# Reshaping a minibinder for thiopurine S-methyltransferase

The starting design is a 64-residue minibinder with two helices and a tail, set against thiopurine S-methyltransferase from Pseudomonadota.

Target: MSAWEERYQRGETGWDRGGASPALSQLLEQLPAKARVMVPGCGHGHEVVALAKRGFVVTAIDIAPSPITHLREKLQQNNLQAELIHGDLFTYLPEHGFDAVYEQTCLCAIEPQQRKDYAALLHNWLKPDASLYAQFMQTGSAGGPPYHCDLLSMHVLFDDCRWQWPATEPALIPHRNGRFELAYRLRRI

Starting design: SELNEMIRTLKYRIAKIESRIFRLFKAGDSGDNEKAMEILREILKILKPMLEKAQEMSGEDDDW

Here is the predicted structure of the unmutated complex.
């Protein structure tokens, strides 16, 4: 049983906003229906439901079985479909690339030493010129999880040989306890 | 509150400075770029301790 499943069993799910993040709006405005979207570390999958309602082809993965079971039931109740994977995202190998990856509260949840492999994985999952919609958690603290996603480290991790960063200012998405996420659209090169 | 607003502003300004340092690094090795990066790193040395202190004053928790 993962430490994340333990938190779900205890109802300690502070990362869960109770609904889809407003950061999802950018993806919804920029991609047509039927686009293939990957949601790593999907949790209860509020964004998965929102994407499925808009006609996207959604794949979602989480290591914790409880949120996957809950999400499967919610999709069924709403007559929606998505590919739900209970498993380790580091072992997932898709047959086809994605038109987008929506990353929220997953990067800040993994151990920092896994970040390089995670970024490489996101790059491999995306089609060329497709976009990563990333929400970089700003805690301002050394500890975690959630681990602080300082932008210098993010620029090193998502380097501009492999990713195109936007010229525009990021959206600031409020979170609990004085935290916020900075929402970026990074285009895979 | 004013303290919470200050914390949010400090976090955001630190993030912008970090992005700028990286952009200057990628723009190439010039005297002006090196001077700019040095100044920005010195500003971070001031701002990061200020943020840490403000977070201590607010009682901000590290857990979700």
């Amino acid at each position: 049983m993962s430490a994340w499943e333990e938190r779900y069993q205890r109802g300690e799910t502070g990362w869960d906003r109770g609904g889809a993040s407003p950061a999802l709006s950018q993806l919804l405005e920029q991609l047509p229906a039927k686009a293939r979207v990957m949601v790593p570390g999907c949790g209860h999958g509020h964004e998965v439901v929102a994407l499925a309602k808009r006609g996207f082809v959604v794949t979602a993965i989480d290591i914790a079985p409880s949120p996957i079971t809950h999400l499967r039931e919610k999709l069924q109740q709403n007559n929606l479909q998505a590919e739900l994977i209970h498993g380790d995202l580091f072992t997932y190998l898709p047959e086809h690339g994605f038109d987008a990856v929506y990353e929220q509260t997953c990067l800040c949840a993994i151990e920092p030493q896994q970040r390089k492999d995670y970024a490489a994985l996101l790059h491999n999952w995306l089609k060329p010129d497709a976009s990563l919609y990333a929400q970089f958690m700003q805690t301002g603290s050394a500890g975690g999880p959630p681990y602080h996603c300082d932008l210098l480290s993010m620029h090193v991790l998502f380097d501009d040989c492999r990713w195109q960063w936007p010229a525009t200012e990021p959206a600031l998405i409020p979170h609990r306890n004085g935290r916020f996420e900075l929402a970026y659209r990074l285009r895979r090169i | 509150s004013e303290l919470n607003e200050m914390i949010r502003t400090l976090k955001y300004r630190i993030a912008k400075i970090e992005s700028r340092i990286f952009r200057l690094f990628k723009a190439g090795d010039s005297g002006d770029n090196e001077k700019a990066m040095e100044i920005l790193r010195e500003i971070l040395k001031i701002l990061k301790p200020m943020l840490e202190k403000a977070q201590e004053m607010s009682g901000e928790d590290d857990d979700w």

The first helix lies across target F180, L172, L151 and H155, the second meets target T139 and G140, and the tail ends with binder W64 among target W4, W15, C108 and P146. All structures and binding effects here are computed, and none is tested experimentally.

Each mutant is built from and compared with the reference, the best design so far. Replacements are always in the binder.

## Mutant 1

What happens to binding with R to F at position 8, K to Q at 11 and E to Y at 60? R8 touches target F180, and E60 target N177. K11 contacts target T139, G140 and F180 and hydrogen-bonds to the T139 and G178 backbones.

Predicted binding stays put. F8 adds target L172, Q11 bonds to the target's G140 and G178 backbones, and Y60 has no lasting partner. Gains and losses may cancel.

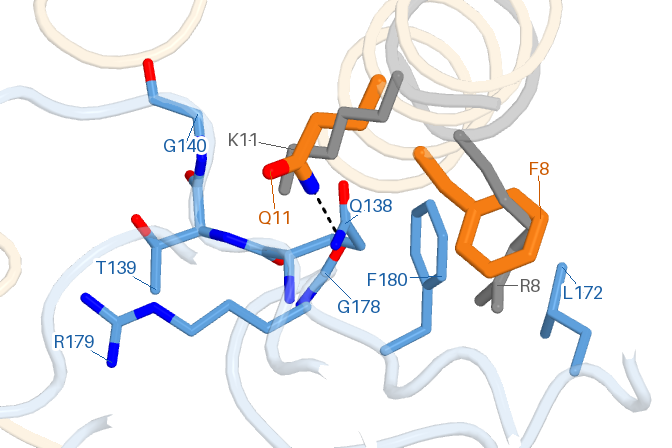
K to Q at 11 and R to F at 8 near target T139, L172 and F180, with old side chains gray, new ones orange and target residues blue. The close-ups each come from a single predicted structure, whose polar contacts are dashed; the description keeps to bonds found in a majority of the models.

## Mutant 2

How should K to Y at position 11, R to V at 23 and W to D at 64 rank? K11 bonds to the target backbone, R23 has no steady partner, and W64 nestles among target W4, W15 and P146.

Far below the reference, the prediction says, with no reliable placement. Putting a small charged group in a largely nonpolar pocket is a plausible cause, though not isolated.

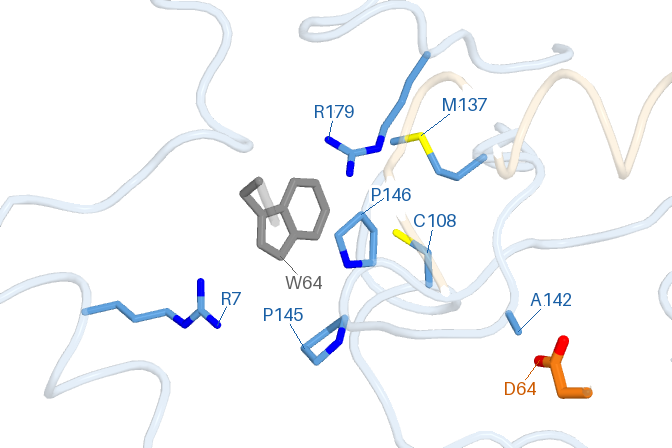
W to D at 64, overlaid on the earlier pose, near target C108, P145 and P146.

## Mutant 3

How do A to W at position 15, D to Y at 63 and W to Q at 64 affect the binder? A15 touches target L151, D63 forms a salt bridge with target R7, and W64 occupies its pocket.

The mutant probably underperforms the reference badly, and its pose is uncertain. Crowding at 15 or losing the tail's contacts could be responsible.

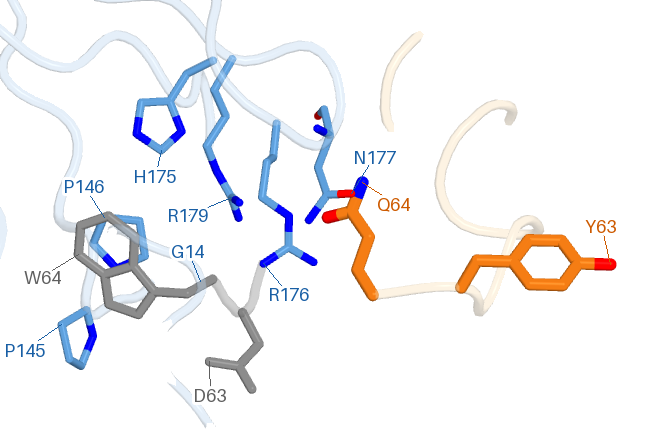
W to Q at 64 and D to Y at 63, overlaid on the earlier pose, near target P146 and R179.

## Mutant 4

Would E to A at position 18, R to T at 23 and K to Q at 26 hurt? E18 bonds to target L151's backbone, close to the like-charged D150. R23 is free, and K26 pairs with target D160.

Yes, they are predicted to hurt greatly, leaving no dependable pose. The lost hydrogen bond and salt bridge may outweigh any relief from repulsion.

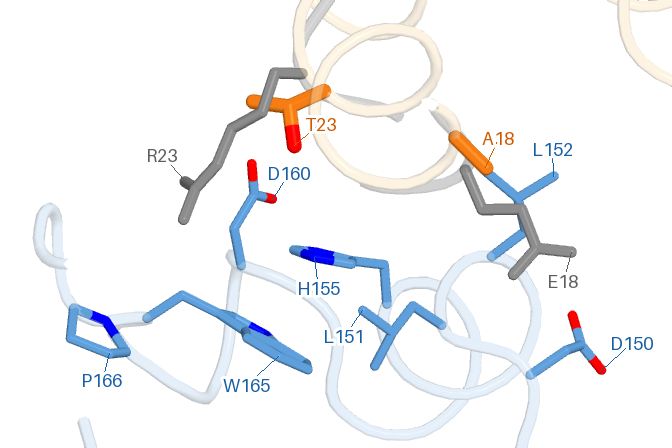
E to A at 18 and R to T at 23 near target D150, L151 and H155.

## Mutant 5

Do K to L at position 11, F to M at 22 and Q to S at 55 leave affinity intact? K11 and Q55 both bond to target T139's backbone, and F22 rests against target H155.

No, predicted affinity drops, and the placement is unresolved. Removing both bonds to T139 might matter, but the causes cannot be separated.

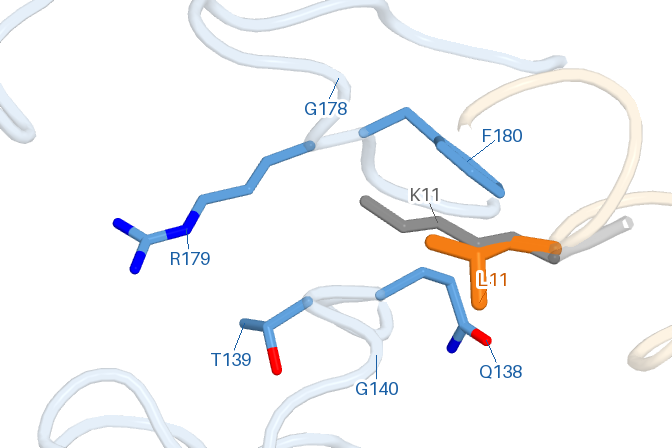
K to L at 11 near target Q138, T139 and F180.

## Mutant 6

Do F to R at position 22, K to L at 26 and D to G at 61 improve, impair or maintain binding? F22 meets target H155, K26 pairs with target D160, and D61 has no regular contact.

They likely impair it severely, and no convincing pose emerges. Giving up both ring contact and salt bridge could loosen this end of the helix.

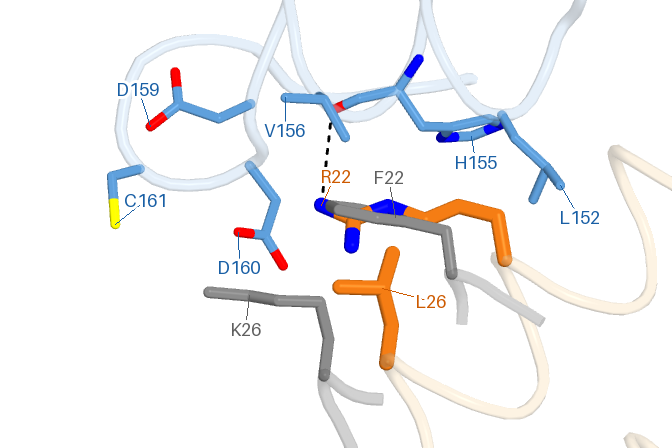
F to R at 22 and K to L at 26 near target H155 and D160.

## Mutant 7

What happens with F to Y at position 22, where the ring leans on target H155?

Predicted binding increases, and this mutant becomes the reference. Y22 keeps H155 and also reaches target L152, so broader coverage of that helix probably explains the gain.

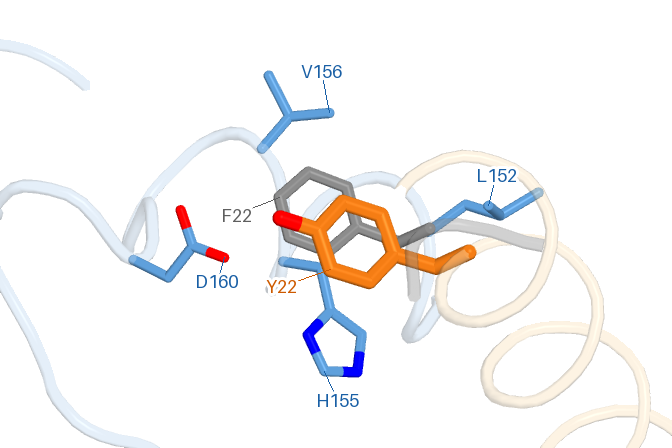
F to Y at 22 near target L152 and H155.

## Mutant 8

Where should N to I at position 4 rank? Binder N4 has no steady target contact.

Below the reference, by prediction. I4 only grazes target G178, and the binder shifts. New bonds form, including binder R20 to target E169, but contacts with target T139 and G140 are lost, which may cost more.

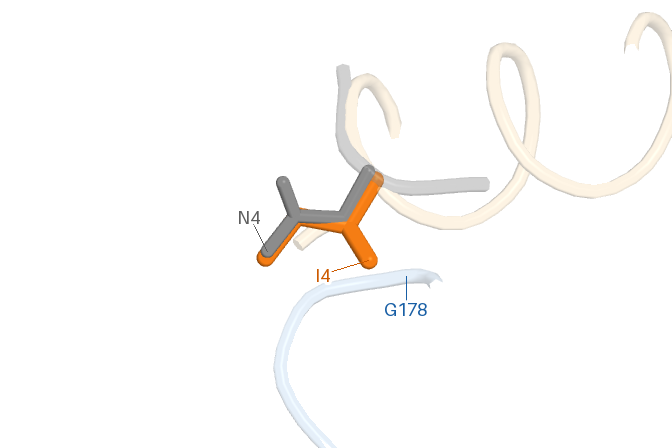
N to I at 4 near target G178.

## Mutant 9

How do E to Y at position 60, D to S at 61 and W to F at 64 compare? In this reference, E60 touches target N177, D61's backbone bonds to target R179, and W64 sits in its pocket.

They probably underperform by a wide margin, with no trustworthy pose. Y60 was tolerated in mutant 1, which casts suspicion on the other replacements. A smaller ring may underfill the pocket.

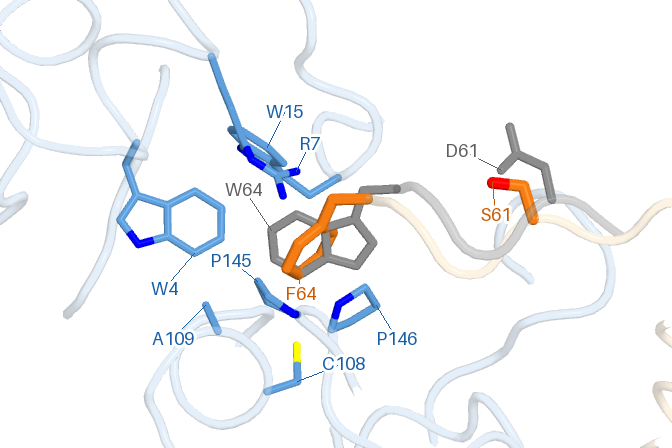
W to F at 64 and D to S at 61 near target W4, W15 and P146.

## Mutant 10

Would D to W at position 61, D to L at 63 and W to L at 64 hurt? These residues hold target R179, R7 and the pocket, respectively.

Yes, the predicted harm is large, and the binder cannot be placed reliably. Nonpolar character alone seems insufficient for this tail.

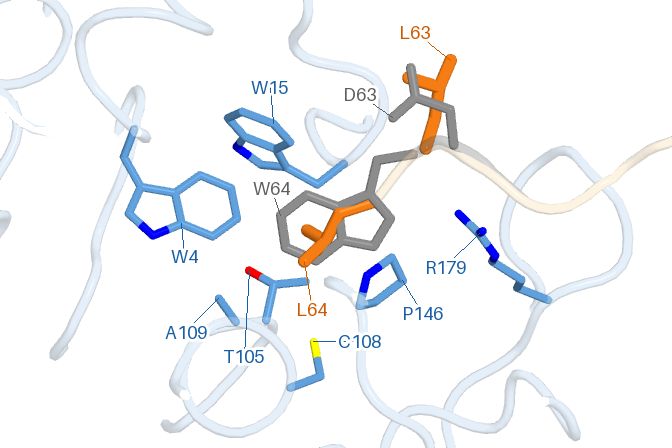
W to L at 64 and D to L at 63 near target W15, P146 and R179.

## Mutant 11

Does affinity survive I to M at position 21, Y to M at 22 and D to S at 63? I21 lacks a steady partner, Y22 covers target L152 and H155, and D63 pairs with target R7.

No, modelled affinity drops sharply, and the pose is doubtful. As in mutant 5, flexible methionine at 22 may fit poorly, though it is not tested alone.

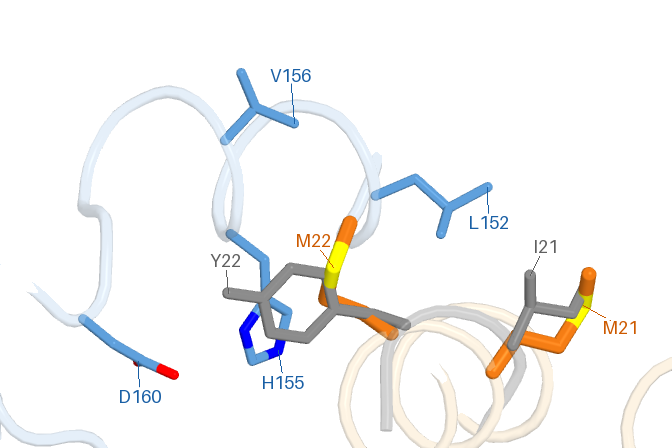
Y to M at 22 and I to M at 21 near target L152 and H155.

## Mutant 12

Is binding improved, impaired or maintained by K to W at position 11, E to Y at 18 and E to T at 60? K11 contacts target T139 and F180, E18 target L151 and L152, and E60 target N177.

It is likely much impaired, with no settled placement. Bulky rings may crowd these close contacts.

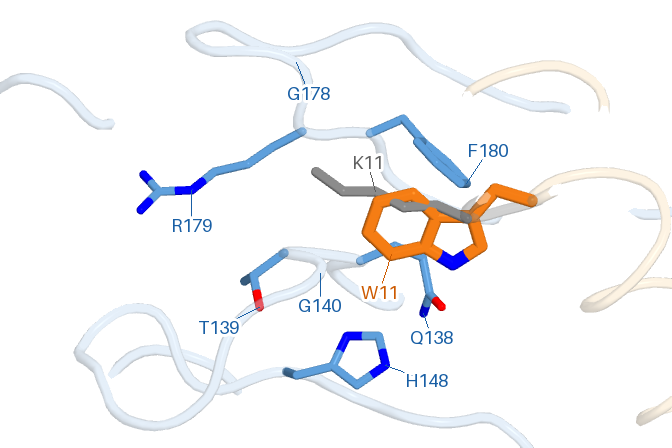
K to W at 11 near target T139, G178 and F180.

## Mutant 13

What follows from K to G at position 11, Q to N at 55 and D to Y at 63? K11 and Q55 bond to target T139, and D63 pairs with target R7.

Predicted binding holds about steady. G11 just brushes target F180, while N55 and Y63 lose their partners. The binder shifts, and its N4 picks up target N177 and G178, perhaps compensating.

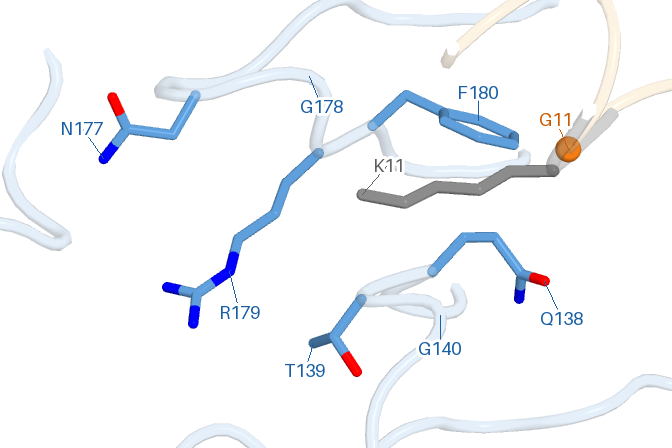
K to G at 11 near target T139, G178 and F180.

## Mutant 14

How should K to L at position 11, Y to I at 22 and F to E at 25 rank? K11 meets target T139, G178 and F180, Y22 covers target L152 and H155, and F25 has no steady contact.

Far above the reference in the prediction, so this mutant takes its place. L11 lies against target Q138, T139 and F180, I22 adds target L151, and E25 stays free. Snugger nonpolar packing is a plausible reason, but no replacement earns the credit alone, and L11 also appears in the weaker mutant 5.

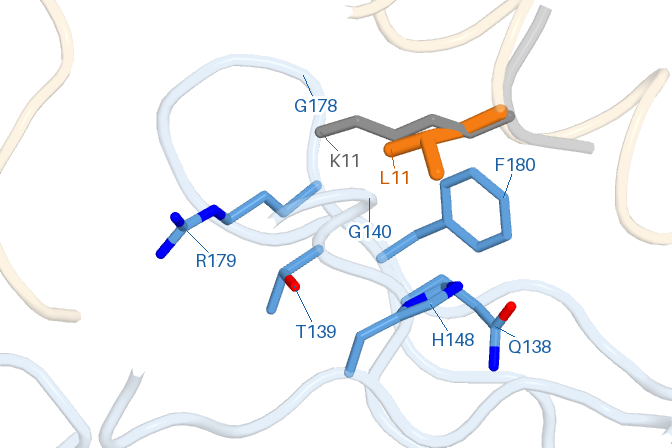
K to L at 11 near target Q138, T139 and F180.

## Mutant 15

How do R to V at position 8, S to Y at 19 and Q to N at 55 affect the binder? R8 touches target G178 and F180, S19 skims target L151 and Y184, and Q55 bonds to target T139.

The mutant probably falls far short of the reference. V8 and Y19 keep the same partners, but N55 loses its bond, and binder K16 parts from target E169. Since mutant 13 tolerated N55, the contacts explain this only partly.

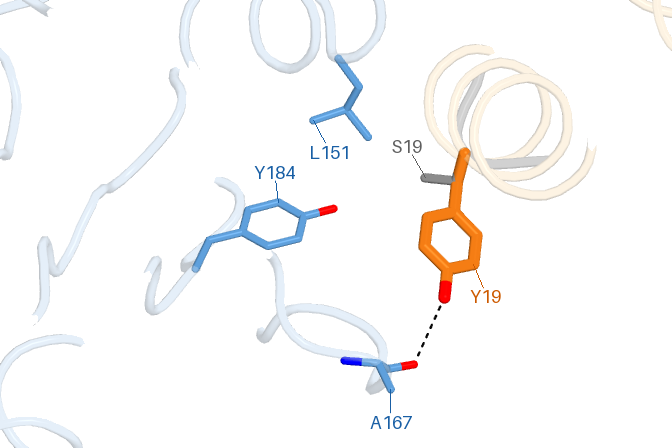
S to Y at 19 near target L151 and Y184.

## Mutant 16

Would D to S at position 63 hurt? D63 forms a salt bridge with target R7.

No, likely no real effect, and the reference stays. S63 hydrogen-bonds to target N177 and, through its backbone, to R179, apparently making up for the bridge.

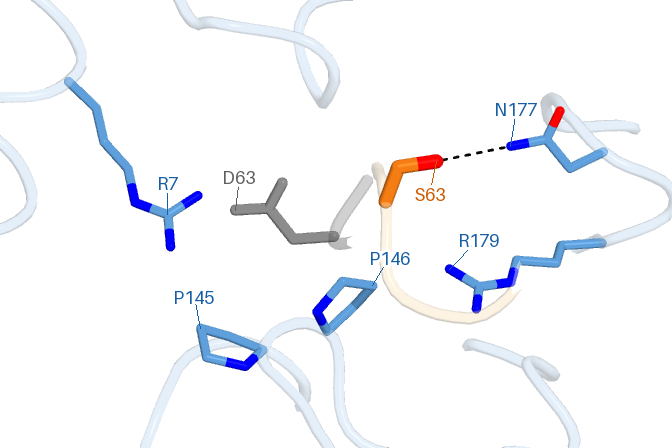
D to S at 63 near target R7, N177 and R179.

## What the target favors

The best design is mutant 14, predicted to bind far better than the start, with a confidently modelled interface. It carries K to L at 11, F to I at 22 (by way of Y) and F to E at 25.

Final design: SELNEMIRTLLYRIAKIESRIIRLEKAGDSGDNEKAMEILREILKILKPMLEKAQEMSGEDDDW

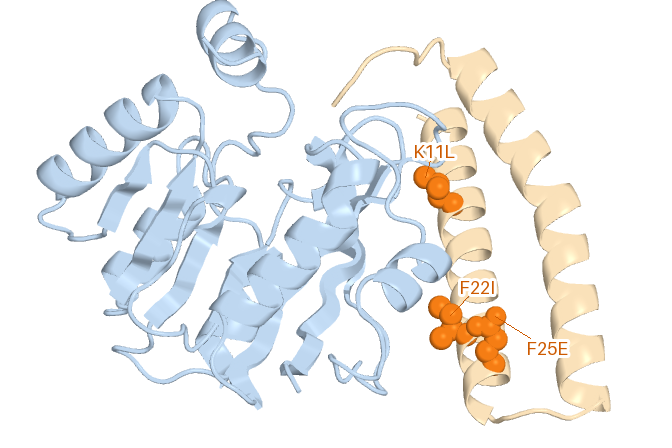
The final complex, with the target pale blue, the binder pale orange and changed side chains as orange spheres.

The predictions favor branched nonpolar side chains at binder positions 11 and 22, facing target F180 and the L151, L152 and H155 patch, in combination with E25. They also favor keeping W64 in its pocket: every mutant replacing it fares far worse, though always alongside other replacements.

Around these, the favored design retains binder R8 and Y12 against target F180, E18 and Q55 for hydrogen bonds to the target backbone, and K16 and K26 opposite target E169 and D160. Position 63 accepts D or S.

The predictions discourage I at binder position 4 and, less certainly because they come in combinations, large rings at 11, 15, 18 or 19 and M or R at 22.